Side-chain swaps in a nanobody against a mycobacterial thioredoxin

The target was a thioredoxin from Mycobacteriaceae, a small redox protein that reduces disulfides through a pair of cysteines. The binder was a nanobody (VHH), numbered here sequentially along its chain rather than by an antibody scheme.

Target sequence: MTTQDITAERFNETIINNEIVLVDFWASWCGPCRAFAPTFAASSEKHPDVVHAKVDTEAEQQLAAAADIRSIPTLMAFKKGKLVFNQAGALPPAALEELVQKVKEFDIDAAMAEQENGQPE

Starting nanobody: QVQLVETGGGLVQAGGSLRLSCAASGNISNIDTMGWFRQAPGKQRELVAAIYSDGGTMYADSVKGRFTISRDNTKGSVYLQMNSLKPEDTAVYYCAALKRRSGGYEEYYWGRGTQVTVSS

The two are predicted to dock like this:
């Protein structure tokens, strides 16, 4: 399985149970969303160790609202259950590959320690 | 900012027709796609029909052959001609638009909705 269509019921378990998850929030009537889909699928084949999840914002309206999705496509990345990337817009293949590499290299434990040491949010 | 206002809803007998209109105002440049969604009581919103700026259309299977979407790009208006209406078409109908932005994404805009009620 290269990309996964996920529902609101499975969203949190997917984020928690996998080290790295990319999420493509999309809708069928959205031209840029359709144009991004092949790039996202190719990335999923290249990186089977990274979950590539797709959320249909028209099927999962409450999840999309909770995630404050106002624009599509929107790409999020999670590492160890924490949001580390959130940007509206499709990425070209090279930029998506760079994002995946940066997420793999990101030291989330160090970043979380800095936040807990009193940096205001 | 884009504002969308629906008109043309109402009560109609099964087999009848209605025409919905939606006017866009504000900064209507770069609206790529306009469409109609509907939400029946207790159900999630669903796409009914959409029309792109180049005239391409898409329809839900449940309305193909009965509903026709059209668009006036100059006015920023979209229309839905609904023929052969059935009680299952009863819903609040929402106008929606996707405005293209640099950066490869589209922003959602929604109207407040208009009620369509089809009596048997």
């Amino acid at each position: 399985m290269t990309t996964q269509d996920i529902t609101a019921e499975r969203f949190n378990e997917t984020i928690i149970n996998n080290e790295i998850v990319l999420v493509d929030f999309w809708a069928s009537w959205c031209g840029p969303c359709r144009a991004f889909a092949p790039t996202f699928a190719a990335s999923s084949e290249k990186h089977p160790d990274v979950v590539h999840a797709k959320v249909d914002t028209e099927a999962e309206q409450q999840l999309a609202a909770a995630a404050d999705i106002r624009s599509i496509p929107t790409l999020m990345a999670f590492k160890k259950g924490k949001l580390v990337f959130n940007q509206a817009g499709a990425l070209p293949p090279a930029a998506l590959e760079e994002l995946v590499q940066k997420v793999k290299e990101f030291d989330i434990d160090a970043a979380m320690a800095e936040q807990e040491n009193g940096q205001p949010e | 900012q884009v504002q969308l206002v629906e008109t043309g809803g109402g009560l109609v007998q099964a087999g009848g027709s209605l025409r919905l209109s939606c006017a866009a105002s504000g900064n209507i440049s770069n609206i790529d796609t306009m469409g109609w969604f509907r939400q029946a009581p207790g159900k999630q919103r669903e796409l009914v029909a959409a029309i792109y700026s180049d005239g391409g259309t898409m329809y839900a299977d449940s309305v193909k052959g009965r509903f026709t979407i059209s668009r006036d790009n100059t006015k920023g208006s979209v229309y839905l001609q609904m023929n052969s209406l059935k009680p299952e078409d009863t819903a609040v109908y929402y106008c929606a638009a996707l405005k293209r932005r640099s950066g490869g994404y589209e922003e959602y805009y929604w109207g407040r909705g208009t009620q369509v009620t089809v009596s048997s």

The site centred on the target's active-site loop and the start of the following helix, from A27 to R34, including W29, C30 and P32. It also took in target T57 to Q61, the R70 to P73 loop, and A88 and G89. Nothing was tested at the bench, so all structures and binding effects described here are model predictions. Each candidate was built on the best design so far, called the template, and compared with it.

Candidate 1 was T33S/Y108R. In the starting nanobody, T33 in CDR1 rested against target W29, while Y108 in CDR3 touched target W29 and I72 and hydrogen-bonded to E58. The pair was predicted to stabilize the complex greatly and became the template. S33 stayed against W29 and added a hydrogen bond to its backbone. R108 kept the I72 contact, hydrogen-bonded to target T57 and formed a salt bridge with E58, although binder G104 lost a backbone hydrogen bond to target A90. A positive charge beside E58 plausibly helped, but this candidate could not separate the two swaps.

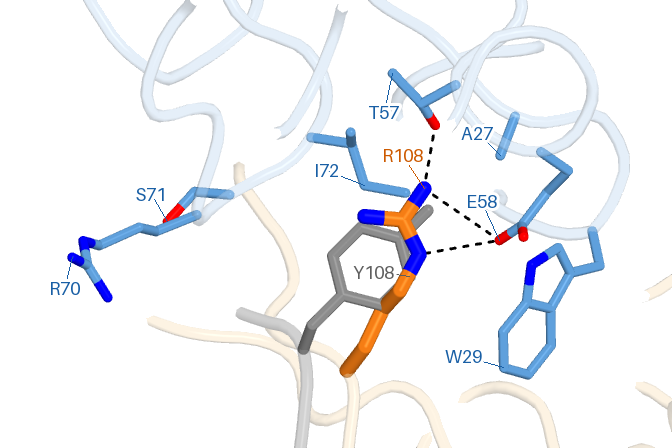
Y108R near target W29, T57, E58 and I72, with the old side chain gray, the new one orange and target residues blue. Here and below, any dashes link polar atoms that lie close in one sampled model; the text goes by what most predictions agree on, which may be fewer bonds.

Candidate 2 was E106I, in CDR3. The glutamate lay against target P32 and made a backbone-to-backbone hydrogen bond with I72. A large destabilization was predicted, and the template stayed. I106 touched I72 but had neither original interaction. Binder D32, L47 and Y52 picked up contacts around target W29 and G31, while S33 stopped packing on W29. A β-branched side chain may have disturbed the backbone pairing and shifted the nanobody.

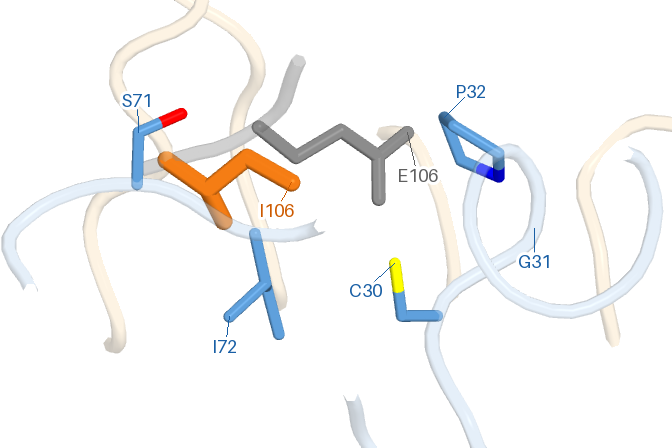
E106I with target P32, S71 and I72.

Candidate 3 combined A97S/G104V, both in CDR3. A97 only grazed target W29, and G104 lay loosely near target P32, P73, G89 and A90. Together they were predicted to destabilize the complex and were dropped. S97 remained peripheral. V104 packed against G89 and A90 and made a backbone hydrogen bond to A90, while binder Q44 lost its contact with target Q61. The contacts did not clearly explain the result, and neither swap could be blamed alone.

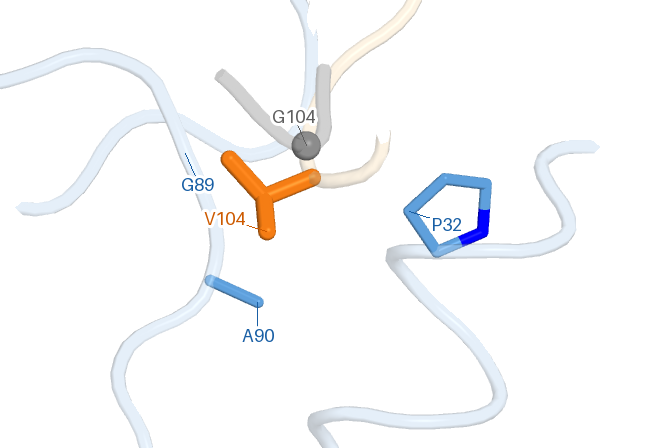
G104V with target P32, G89 and A90.

Candidate 4 was E106S, replacing the glutamate that met target P32 and the I72 backbone. This was predicted to destabilize the complex, so E106 stayed. Serine kept the backbone bond but no longer reached P32. New hydrogen bonds from binder D32 to the target G31 backbone and from binder G104 to target A90 apparently did not compensate, suggesting that the glutamate side chain itself contributed.

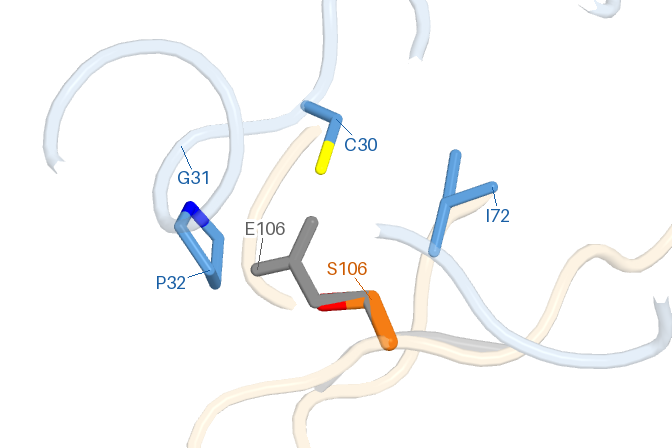
E106S with target G31, P32 and I72.

Candidate 5 was M58L, in CDR2, where methionine lay against target S28 and W29. The model predicted that leucine would stabilize the complex, and it joined the template. L58 touched the same residues, and binder R108 lost its contact with target I72. The contacts offered no obvious explanation, though a less flexible hydrophobic side chain may cost less to hold in place beside the tryptophan.

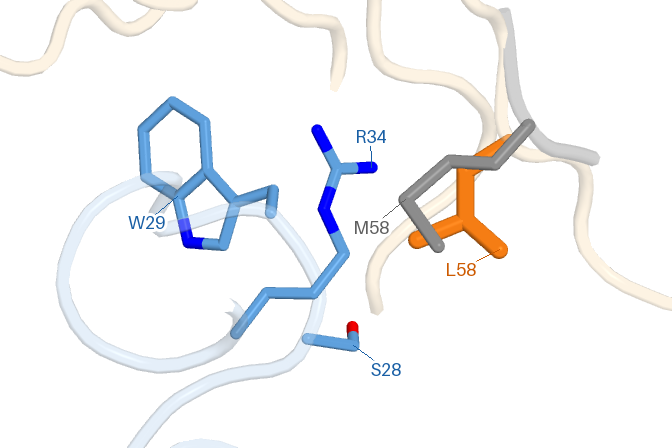
M58L with target S28, W29 and R34.

Candidate 6 was E106S again, now on the template carrying L58. As before, E106 touched target P32 and paired with the I72 backbone. This time the predicted destabilization was large, and the swap was discarded. S106 again kept only the backbone bond, while binder R100 came into contact with P32. Another residue touching the proline seemed to be no substitute for the glutamate.

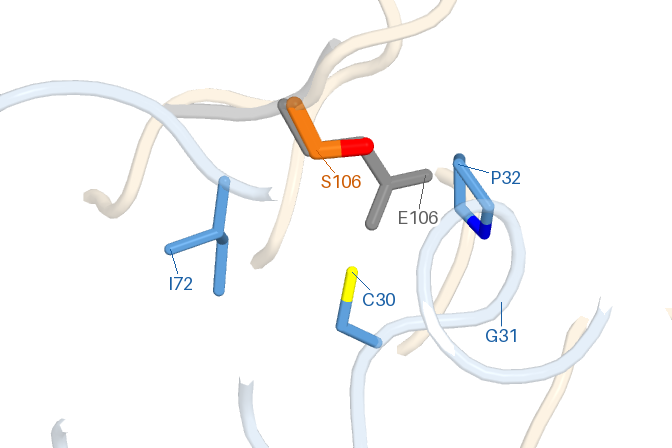
E106S with target C30, P32 and I72.

Candidate 7, R108Y, restored the starting residue in place of the arginine that bonded to target T57 and E58. The reversal was predicted to destabilize the complex, so R108 was retained. Tyrosine packed against target W29 and I72, and binder L98 also reached I72, but the hydrogen bond and salt bridge were gone. Because this swap came alone, it showed that arginine was favored in its own right, probably for those polar interactions.

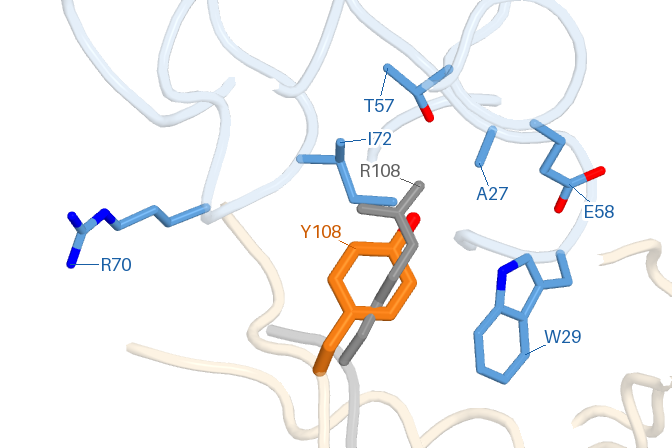
R108Y with target W29, T57, E58 and I72.

Candidate 8 was D32Q, in CDR1, where the aspartate only brushed target G31 and P32. It was predicted to destabilize the complex severely and was not kept. Q32 made no lasting contact with the target, while binder R100 touched target P32 and binder R108 regained target I72. These changes hardly explained so large an effect. The aspartate may have mattered through its charge or by shaping the loop.

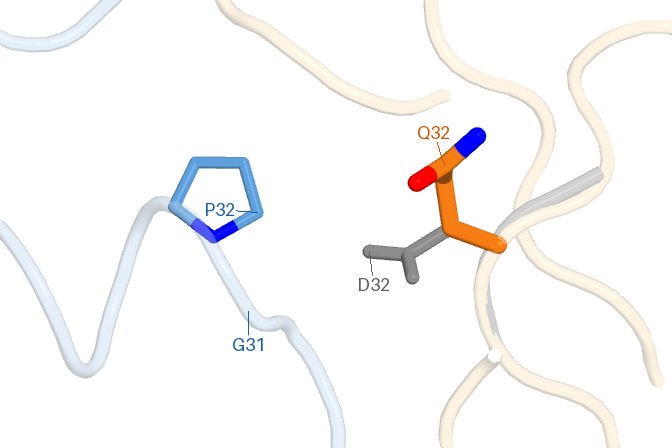
D32Q with target G31 and P32.

Candidate 9 was D32N/R108I. Binder D32 sat at the fringe of target G31 and P32, and R108 engaged target T57 and E58. The prediction was a strongly destabilized complex, leaving the template unchanged. N32 just skimmed P32, which binder R100 now contacted. I108 touched target I72 but could form neither of arginine's polar interactions. Both positions had already suffered from single swaps, so either or both could have been responsible.

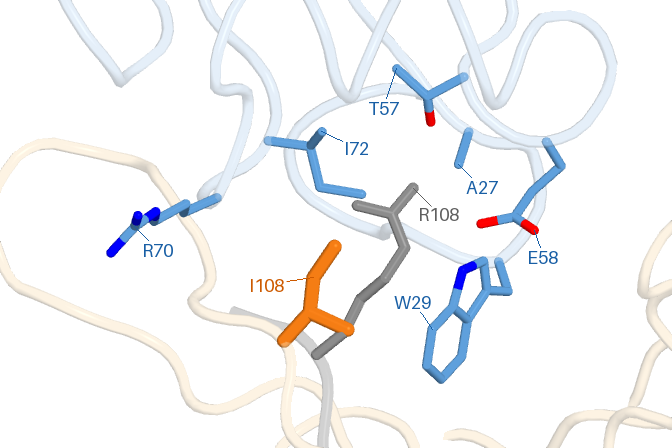
R108I with target T57, E58 and I72.

Candidate 10 was A96I/Y105F, both in CDR3. A96 sat against target W29, and Y105 lay across target S71, A88 and G89. These swaps were predicted to destabilize the complex heavily and were rejected. The model could not place the nanobody reliably, so no new contacts could be read. Isoleucine may have crowded W29, but an effect of removing the tyrosine hydroxyl could not be excluded.

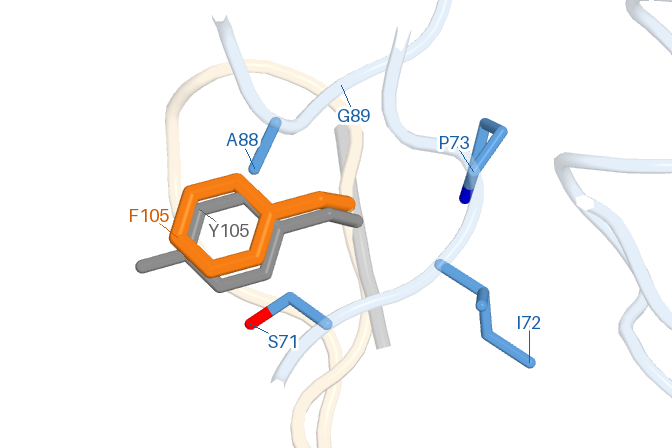
Y105F with target S71, A88 and G89.

Candidate 11 was L98Y, at a CDR3 leucine that nestled against target W29 and C30. A major destabilization was predicted, and L98 stayed. Again no trustworthy binding arrangement emerged. A long, rigid aromatic ring probably did not fit the space that leucine occupied beside the active site.

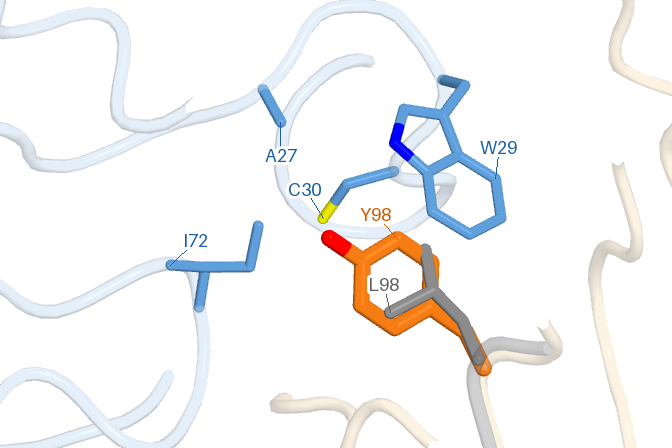
L98Y with target W29, C30 and I72.

Candidate 12 was E106R, reversing the charge on the residue that met target P32 and the I72 backbone. Arginine was predicted to destabilize the complex substantially and was set aside. Yet R106 preserved both interactions. Elsewhere, binder R45 gained packing on target Q61 and binder R108 on target W29 and I72, while binder Y105 lost target G89. Reaching P32 was therefore not enough. With isoleucine and serine also disfavored, the negative charge may have mattered, although E106 showed no salt bridge to the target.

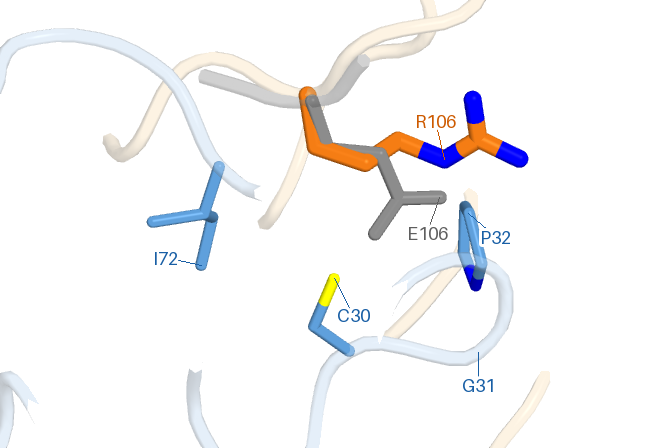
E106R with target G31, P32 and I72.

Candidate 13 was Y105G, removing the CDR3 ring that covered target S71, A88 and G89. Glycine was predicted to stabilize the complex, and this became the template. G105 itself made only glancing contact, but binder G104 gained a backbone hydrogen bond to target S71, and binder L98 reached target I72. Less bulk and more backbone freedom probably let the loop settle better.

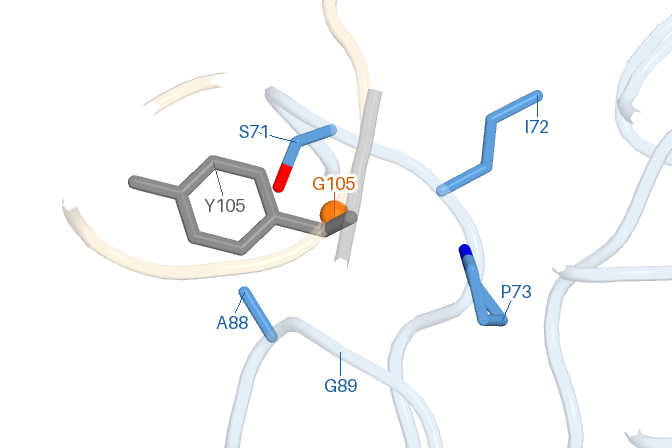
Y105G with target S71, I72, A88 and G89.

Candidate 14 was S33A/L98F. S33 touched target W29 and hydrogen-bonded to its backbone, while L98 contacted target W29, C30 and I72. The complex was predicted to be sharply destabilized, so neither swap was kept. The nanobody's placement was too uncertain to interpret. An aromatic ring at 98 echoed L98Y, but losing the serine hydroxyl could also have contributed.

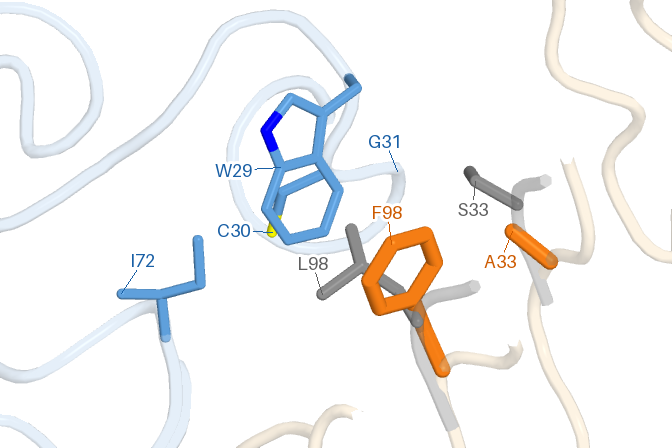
S33A/L98F with target W29, C30, G31 and I72.

Candidate 15 was Y52R/G105A. In the template, Y52 in CDR2 hydrogen-bonded to the target S28 backbone and lay against W29, G31 and R34, while G105 hovered near target S71 and A88. The pair was predicted to destabilize the complex, and the template stood. R52 lost the tyrosine's contacts and put a positive charge near target R34. A105 touched A88, and binder G103 made a backbone bond to target A90, but binder Q44 let go of target E58 and Q61, and L98 of I72. Charge repulsion was a plausible cause, though the alanine may also have moved CDR3.

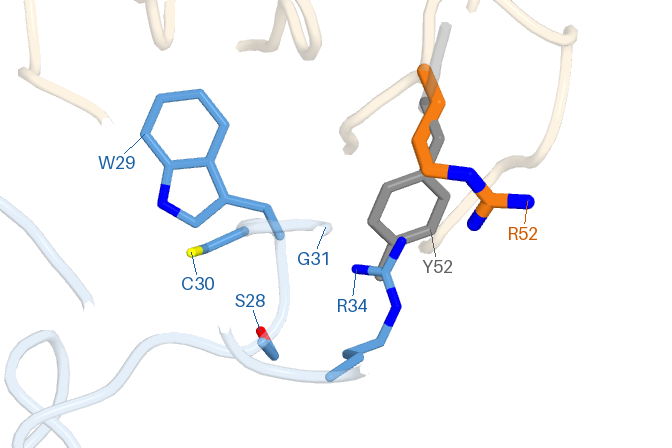
Y52R with target S28, W29, G31 and R34.

The best design overall was candidate 13, carrying T33S/M58L/Y105G/Y108R. Its complex was predicted to be far more stable than the starting one, with a confidently modelled interface.

Final nanobody: QVQLVETGGGLVQAGGSLRLSCAASGNISNIDSMGWFRQAPGKQRELVAAIYSDGGTLYADSVKGRFTISRDNTKGSVYLQMNSLKPEDTAVYYCAALKRRSGGGEERYWGRGTQVTVSS

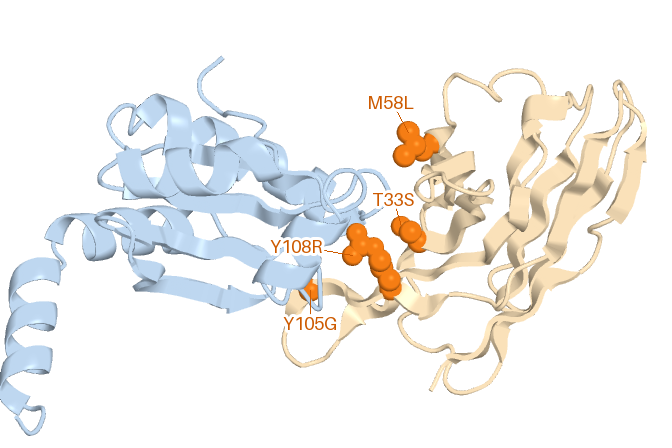
The whole final complex, with the target pale blue, the binder pale orange and the side chains that differ from the start as orange spheres.

For this target, the predictions favored a close-fitting cradle around W29, built from binder S33, F37, A50, Y52, L58, A96 and L98. Leucine was preferred to methionine at 58 and to tyrosine at 98. Small residues at 33 and 96 and tyrosine at 52 were also part of the favored design, though they were only changed alongside other swaps. Around the cradle, the model favored arginine at 108 facing target T57 and E58, glutamate at 106 lying on target P32 with its backbone paired to I72, and aspartate at 32 despite its slight contact. Glycine at 105 appeared to help binder G104 reach target S71, while framework Q44 and R45 held the target's E58 to Q61 edge.

The predictions argued against replacing binder D32 or E106 and against trading the R108 salt bridge for hydrophobic contact. Extra bulk at 96 or 98 and a positive charge beside target R34 also looked unfavorable, although L98Y was the only one of those swaps tried alone.